# Refining a nanobody against a phage SaV-like protein

A tryptophan sits on a helical face of this target, among aliphatic side chains and several glutamates. The target is a SaV-like protein from an uncultured Caudovirales phage, possibly just one domain of it, and the binder is a nanobody. All structures and binding outcomes here come from computation, not experiment.

Target sequence: MAHTMKLFKKTEWTKPFPEKLEKRVSRIPTAELEMWIDQSIYEVGRCLSGYTKSRDIFYLEEARVGAEALHAVVEELYKRSVK

Starting nanobody: QVQLVESGGGLVQPGGSLRLSCAASGFTFSDYRMYWVRQAPGKGPEWLSHMGPDGSDKKYTDSVKGRFTISRDNAKNTLYLQMNSLKPDDTAVYYCVARDPLRFWLYYWGQGTQVTVSS

Predicted starting complex, target first:
């Protein structure tokens, strides 16, 4: 079943990633963040694959949330690298 | 440890209403995206609704849209599902599910509460 509802308000996206995620990520040791990368990539891929097979917006929403989390991890690791 | 405890299920006639509650503990509830999922006998789990950590970003599957309303009270660490205009097809075990905000592949499930819609 396709969920092509266009009635929801557009979400504000002016920030690079949500402030709550940035604060949480900044407290996590680098080694731990690095250990999560492979699983994060796999899970975003799994969600996107589910979307392409079913066109169910649920999978796309799950992928979107996962991508935001992965982005927060990558941004923090980058900030730590460039000092 | 993460705990999710659903309540408010029961037997109701078609057209009736029920309000499900999910009490959460062992994690910062206001940081978690929350979900309602149901499973009817002999069928796989069905996503029904979810909402973001701050109570925004509400979504519903088509079969419950307009009849079910998801809400949360972050001060009470509680998630709710208001179910109106219930049909026999809504008979299932209803689960509260929490998604880890960073390790987003980790989902925590409650034990479920039975809802039976029958005349």
């Amino acid at each position: 079943m396709a969920h092509t509802m266009k009635l929801f308000k557009k979400t504000e996206w002016t920030k690079p990633f949500p402030e709550k995620l940035e604060k949480r990520v900044s407290r996590i040791p680098t080694a731990e963040l690095e250990m999560w990368i492979d699983q994060s990539i796999y899970e975003v891929g799994r969600c996107l694959s589910g979307y392409t097979k079913s066109r169910d917006i649920f999978y796309l929403e799950e992928a979107r949330v996962g991508a935001e989390a992965l982005h927060a991890v990558v941004e923090e690791l980058y900030k730590r690298s460039v000092k | 440890q993460v705990q999710l405890v659903e309540s408010g299920g029961g037997l109701v006639q078609p057209g009736g209403s029920l309000r499900l509650s999910c009490a959460a503990s062992g994690f910062t509830f206001s940081d978690y995206r929350m979900y309602w999922v149901r499973q009817a006998p002999g069928k796989g789990p069905e996503w029904l609704s979810h909402m973001g950590p701050d109570g925004s970003d509400k979504k519903y599957t088509d079969s419950v849209k307009g009849r079910f309303t998801i809400s949360r009270d972050n001060a009470k660490n509680t998630l709710y599902l208001q179910m109106n205009s219930l049909k026999p097809d809504d008979t299932a075990v209803y689960y509260c599910v929490a998604r880890d905000p960073l390790r987003f592949w980790l989902y925590y499930w409650g034990q479920g509460t039975q809802v039976t819609v029958s005349s």

Residues are numbered sequentially along each chain, not by an antibody scheme. Each candidate is built from the best design so far, called the reference, and compared with it.

## D57E

The binder's Asp57, in CDR2, lies near the like charge of target Glu61. In the D57E variant, predicted binding is about as strong as in the reference, which stays. The pose shifts, and the longer Glu57 forms salt bridges with target Lys15 and Arg64, to no evident net gain.

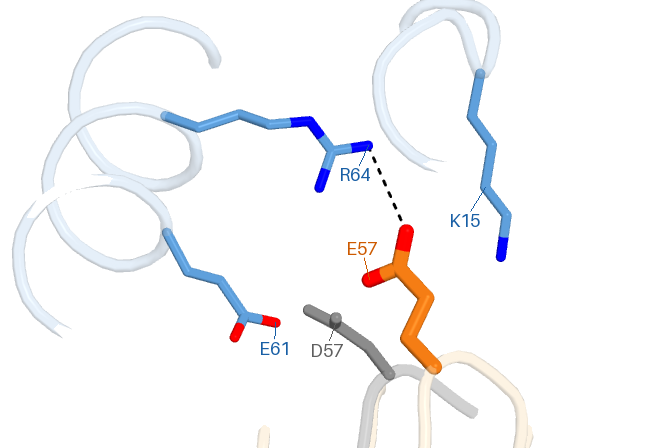
D57E near target Lys15, Glu61 and Arg64, with the old side chain gray, the new one orange and target residues blue. Each close-up shows one of several predicted models, with close polar atoms joined by dashes; a bond that most other predictions lack is treated as absent in the text.

## D31K+R103K

Asp31 in CDR1 forms a salt bridge with target Arg24, while Arg103 in CDR3 rests against target Trp36. The prediction for this pair is a setback, with no reliable pose. Lys31 would face a positive charge, a plausible cause, although Lys103 may contribute.

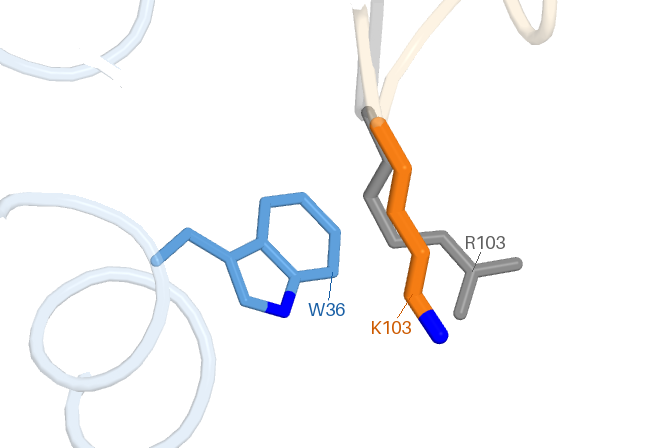
R103K overlaid on the reference pose beside target Trp36.

## P101V+W105S

In CDR3, Pro101 grazes target Leu21, Arg24 and Ala69, and Trp105 covers target Trp36, Gln39, Ser40 and Glu43. The variant is predicted to associate about as readily as the reference and is not kept. In a shifted pose, Val101 meets target Phe17, Ser105 touches only target Gln39, and binder Asp100 replaces Asp31 as the salt-bridge partner of target Arg24. The rearrangement may offset the missing indole.

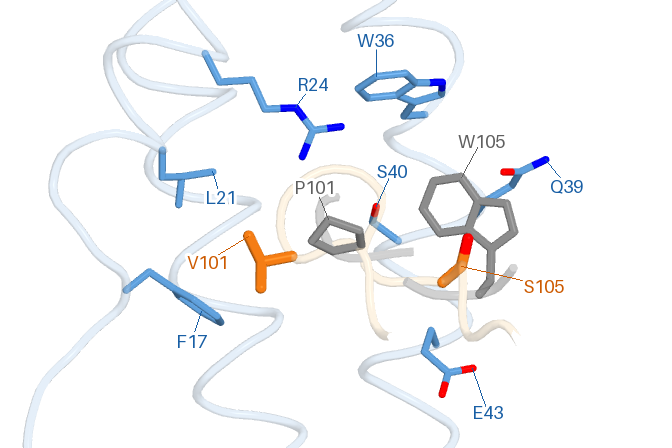
P101V+W105S with target Phe17, Leu21, Arg24, Trp36, Gln39, Ser40 and Glu43.

## H50T

His50 in CDR2 only brushes target Phe58 and Glu61. By the model's reckoning, H50T is a weaker binder than the reference. No dependable pose emerges, and such light contacts do not explain the loss.

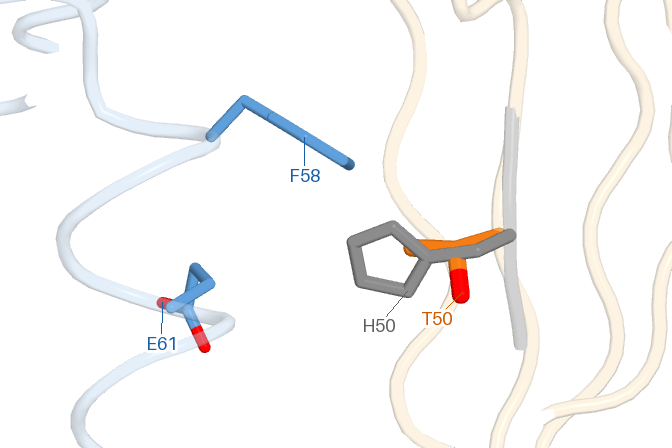
H50T overlaid on the reference pose near target Phe58 and Glu61.

## L102Y+R103P

Leu102 in CDR3 nestles against target Leu21, Val25 and Trp36, and its neighbor Arg103 also touches that tryptophan. With these substitutions, affinity will probably decrease, and the pose is uncertain. Tyrosine may be too bulky for the hydrophobic patch, or proline may distort the loop.

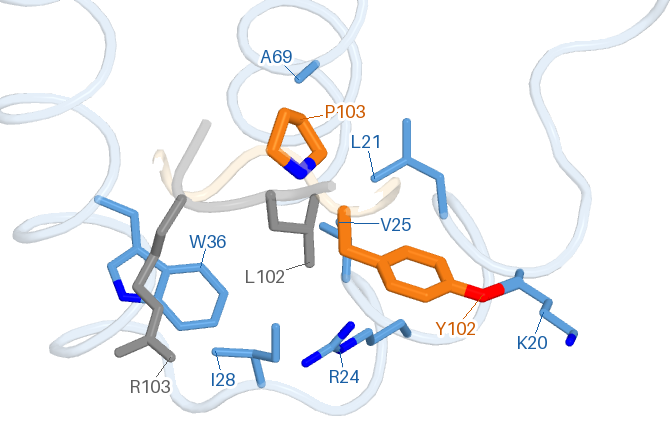
L102Y+R103P with target Lys20, Leu21, Arg24, Val25, Ile28, Trp36 and Ala69.

## F104L

Phe104 in CDR3 lies against target Ser40, Glu43, Val44, Gly66 and Ala69. With F104L, the binder's predicted hold loosens, and no convincing pose is found. Small residues such as glycine and alanine leave room on a helix surface, which a broad, flat ring probably fills better than leucine does.

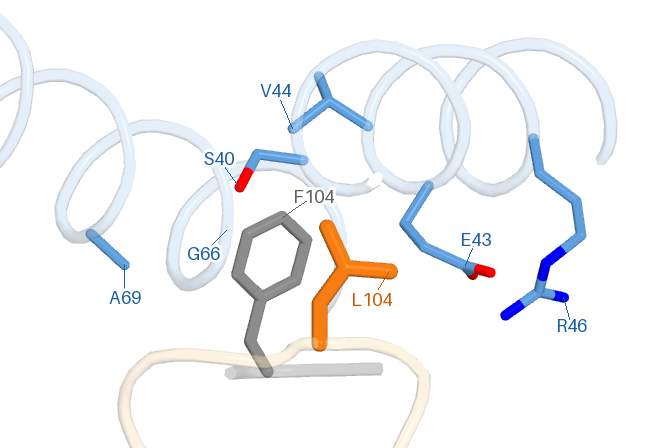
F104L overlaid on the reference pose among target Ser40, Glu43, Val44, Arg46, Gly66 and Ala69.

## K58I+W105Q

Lys58 in CDR2 makes no steady target contact, whereas Trp105 spans the target from Trp36 to Glu43. Modelled binding is about as strong as before, so the reference stands. Ile58 remains out of contact and Gln105 touches only target Gln39. As the pose shifts, binder Asp100 pairs with target Arg24, and binder Arg99 loses its hydrogen bond to the backbone of target Glu62. Again the large indole seems dispensable.

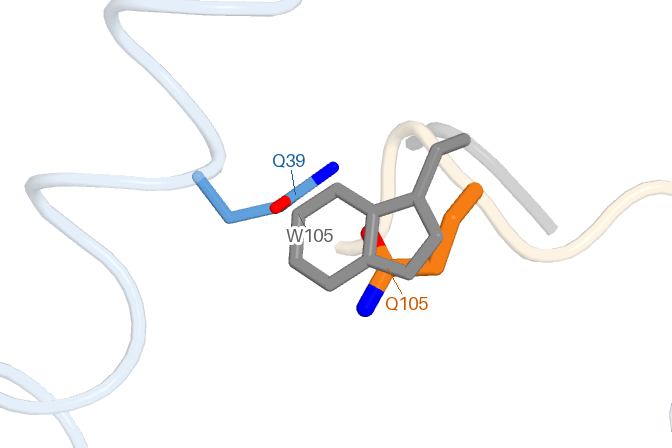
W105Q beside target Gln39, with the old binder overlaid on the new pose.

## R103Q+F104L

These substitutions replace Arg103, which leans on target Trp36, and the Phe104 ring near target Gly66. The computed result is a setback, without a trustworthy pose. F104L is unfavorable alone, so this candidate says little about glutamine.

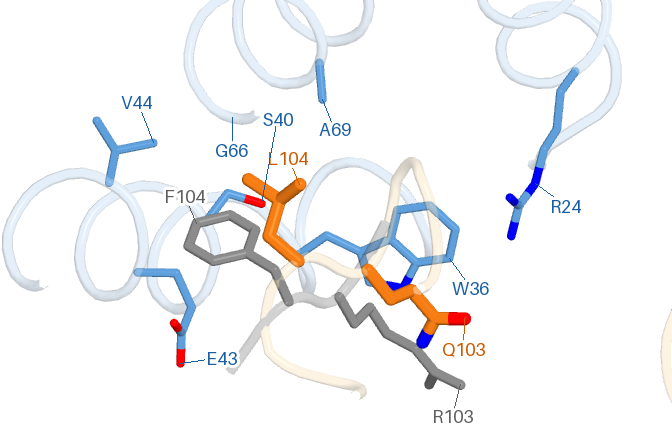
R103Q+F104L with target Arg24, Trp36, Ser40, Glu43, Val44, Gly66 and Ala69.

## Y35V+F104G

Tyr35 in CDR1 contacts target Phe58 and hydrogen-bonds to target Glu62, while Phe104 sits between target helices. This variant is expected to associate less readily than the reference, and its placement is unresolved. Valine cannot make the hydrogen bond and glycine has no side chain to pack, so either could be responsible.

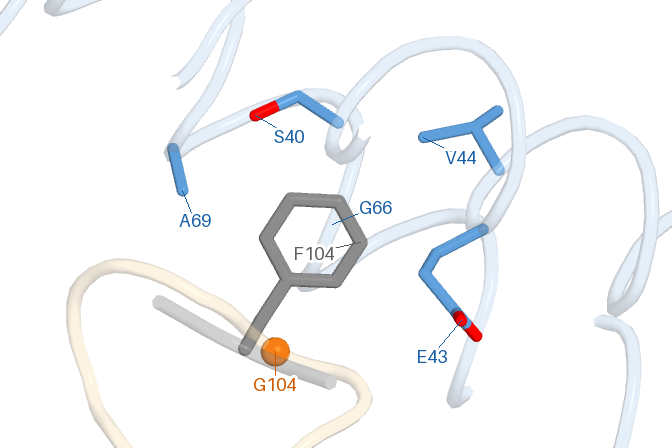
F104G overlaid on the reference pose among target Ser40, Glu43, Val44, Gly66 and Ala69.

## P101T+W105A

Pro101 lightly touches target Leu21, Arg24 and Ala69, and Trp105 lies across target Trp36, Gln39, Ser40 and Glu43. The model judges this variant a stronger binder, and it becomes the reference. Thr101 hydrogen-bonds to target Arg24, which proline cannot do, and Ala105 contacts target Gln39 and Glu43. The pose shifts, giving binder Arg33 a salt bridge with target Glu62. A small residue at 105 may let the loop settle differently, but neither substitution is tested alone.

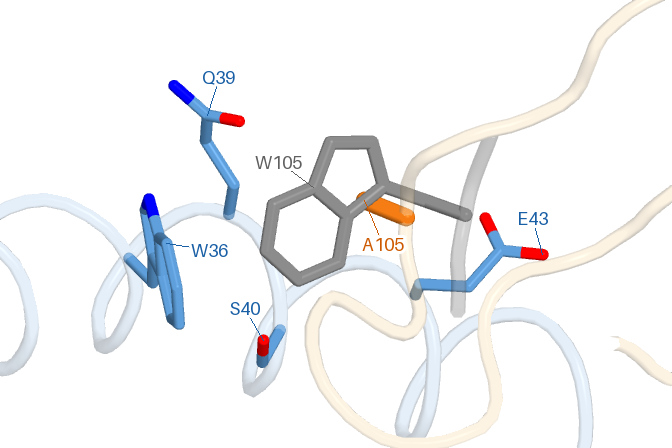
W105A with target Trp36, Gln39, Ser40 and Glu43.

## T101P+R103E

Thr101 hydrogen-bonds to target Arg24, and Arg103 still contacts target Trp36. With proline restored and the charge at 103 reversed, affinity will probably fall sharply. There is no reliable pose. Proline removes the hydroxyl, and glutamate may suit an already acidic face poorly.

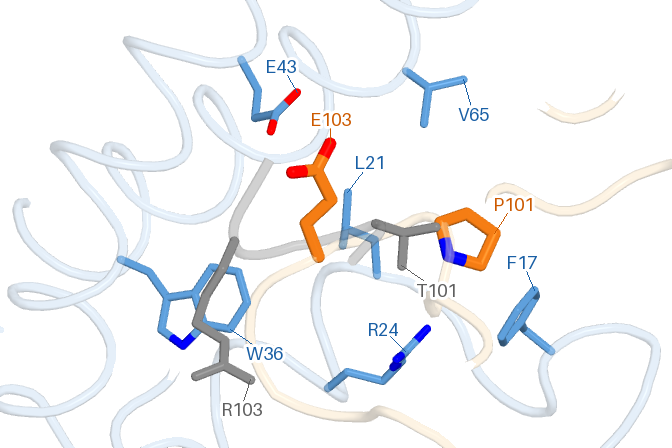
T101P+R103E with target Phe17, Leu21, Arg24, Trp36, Glu43 and Val65.

## T101S+Y107D

In the reference, Thr101 hydrogen-bonds to target Arg24, and Tyr107 in CDR3 to target Glu43. With this pair, the modelled grip loosens and the pose becomes uncertain. Serine keeps a hydroxyl, so repulsion between Asp107 and target Glu43 is a tempting explanation, though an untested one.

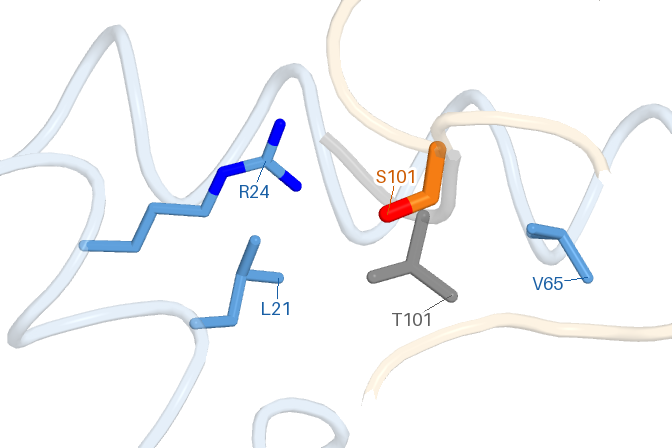
T101S with target Leu21, Arg24 and Val65.

## Y32F+K58I

Neither Tyr32 in CDR1 nor Lys58 in CDR2 touches the target steadily. In this variant, predicted binding is stronger, and both substitutions are carried forward. The new side chains also stay out of steady contact, and binder Tyr107 loses its hydrogen bond to target Glu43. The contacts do not account for the gain.

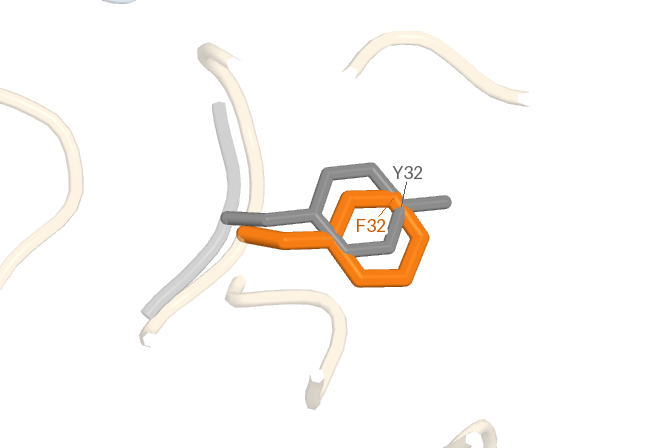
Y32F, with no target residue close enough to draw.

## Y107R

Tyr107 now barely reaches target Glu43. The prediction for Y107R is an improvement, making it the new reference. Arg107 lies near the like charge of target Arg46, so the benefit is probably indirect. In the shifted pose, binder Asp31 forms a salt bridge with target Lys20 and the backbone of binder Ser30 hydrogen-bonds to that lysine, while contacts with target Pro16 and Pro18 disappear.

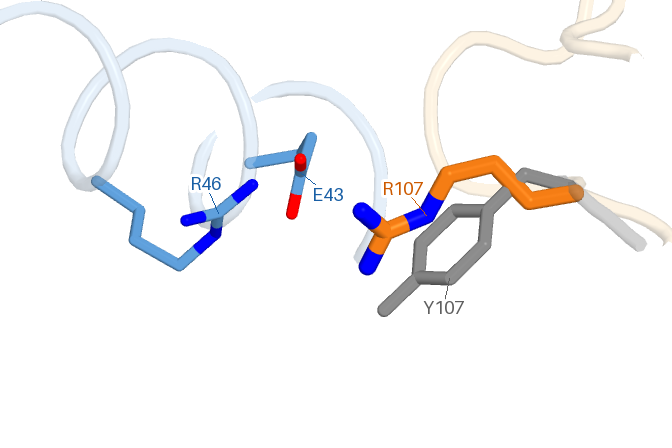
Y107R with target Glu43 and Arg46.

## R33I

Arg33 in CDR1 forms a salt bridge with target Glu62 and lies against target Val65. R33I is predicted to associate less readily, so the reference stays. Ile33 keeps the valine contact but cannot pair with glutamate, and the salt bridge from binder Lys59 to target Glu61 also goes. Hydrophobic contact alone seems insufficient here.

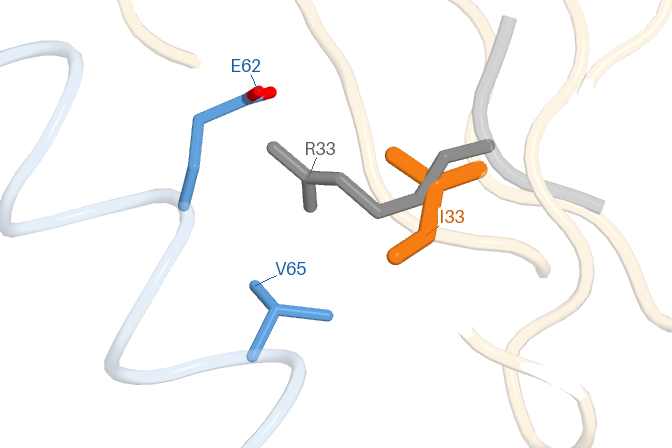
R33I with target Glu62 and Val65.

## Y35L

Tyr35 rests on target Phe58 and donates a hydrogen bond to target Glu62. In the model, Y35L is a far weaker binder than the reference. Leu35 hardly reaches the glutamate and loses the phenylalanine contact, and binder Lys59 again parts from target Glu61. Binder His50 picks up a hydrogen bond to target Glu62, apparently a poor replacement for tyrosine's ring and hydroxyl.

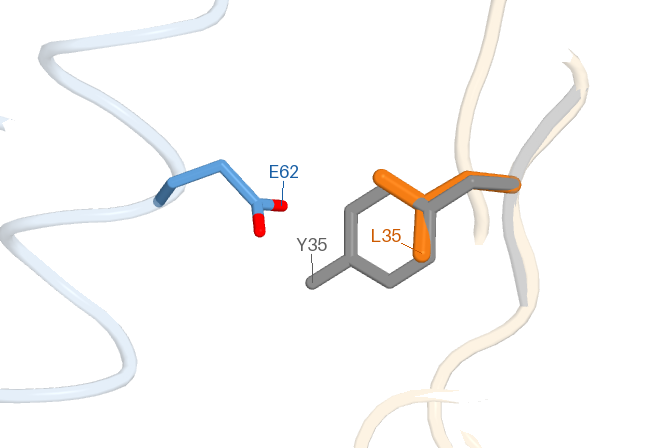
Y35L near target Glu62, with the old binder overlaid on the new pose.

## R103I+F104H

Arg103 contacts target Trp36 near the like charge of target Arg24, and Phe104 now sits among target Glu43, Val44, Cys47, Glu62, Val65 and Gly66. With these substitutions, affinity will probably drop steeply, and no credible pose remains. Histidine is smaller and more polar than phenylalanine, and isoleucine lacks arginine's reach, so both may contribute.

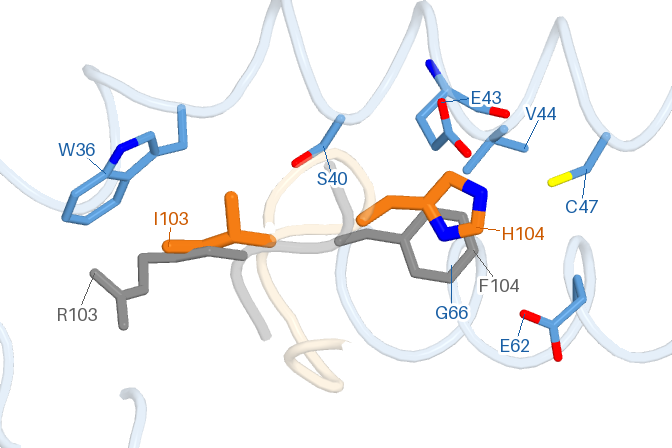
R103I+F104H overlaid on the reference pose with target Trp36, Ser40, Glu43, Val44, Cys47, Glu62 and Gly66.

## What this target wants from a binder

The best design carries Y32F+K58I+P101T+W105A+Y107R. It is predicted to bind far better than the starting nanobody, with moderate confidence in the modelled interface.

Final nanobody: QVQLVESGGGLVQPGGSLRLSCAASGFTFSDFRMYWVRQAPGKGPEWLSHMGPDGSDIKYTDSVKGRFTISRDNAKNTLYLQMNSLKPDDTAVYYCVARDTLRFALRYWGQGTQVTVSS

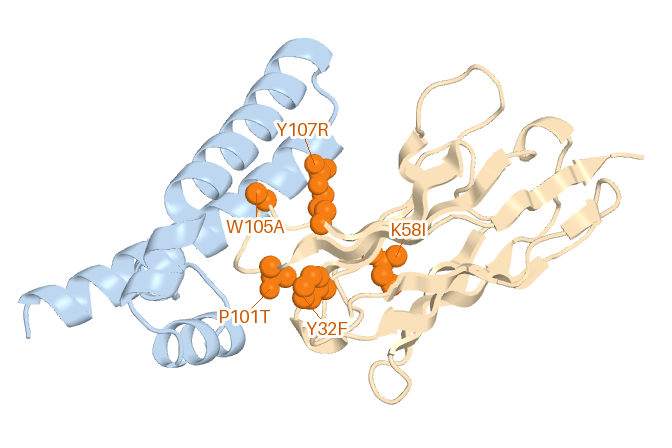
The final complex, with the target pale blue, the binder pale orange and the substituted side chains as orange spheres.

The predictions favor a hydrophobic center in CDR3, with binder Phe104 between the target helices and Leu102 against target Leu21 and Val25. Beside them, Arg103 contacts target Trp36. Every candidate altering 102 or 103 fares worse, though always with a second substitution.

Around target Glu62, they favor the ring and hydroxyl of binder Tyr35 and the positive charge of Arg33, with Arg99 and Lys59 adding salt bridges to the acidic patch. Binder Trp47 and His50 join Tyr35 against target Phe58. At the basic edge, binder Asp31 pairs with target Lys20 and Arg24, and Asp100 with that same arginine.

Position 105 needs no bulk in these models, and alanine there is favored together with Thr101. Arg107 and the Phe32 and Ile58 pair appear to help indirectly. The predictions argue against aliphatic replacements for binder Arg33, Tyr35 or Phe104, against threonine at 50 and, less certainly, against a positive charge at 31 or a negative one at 103 or 107.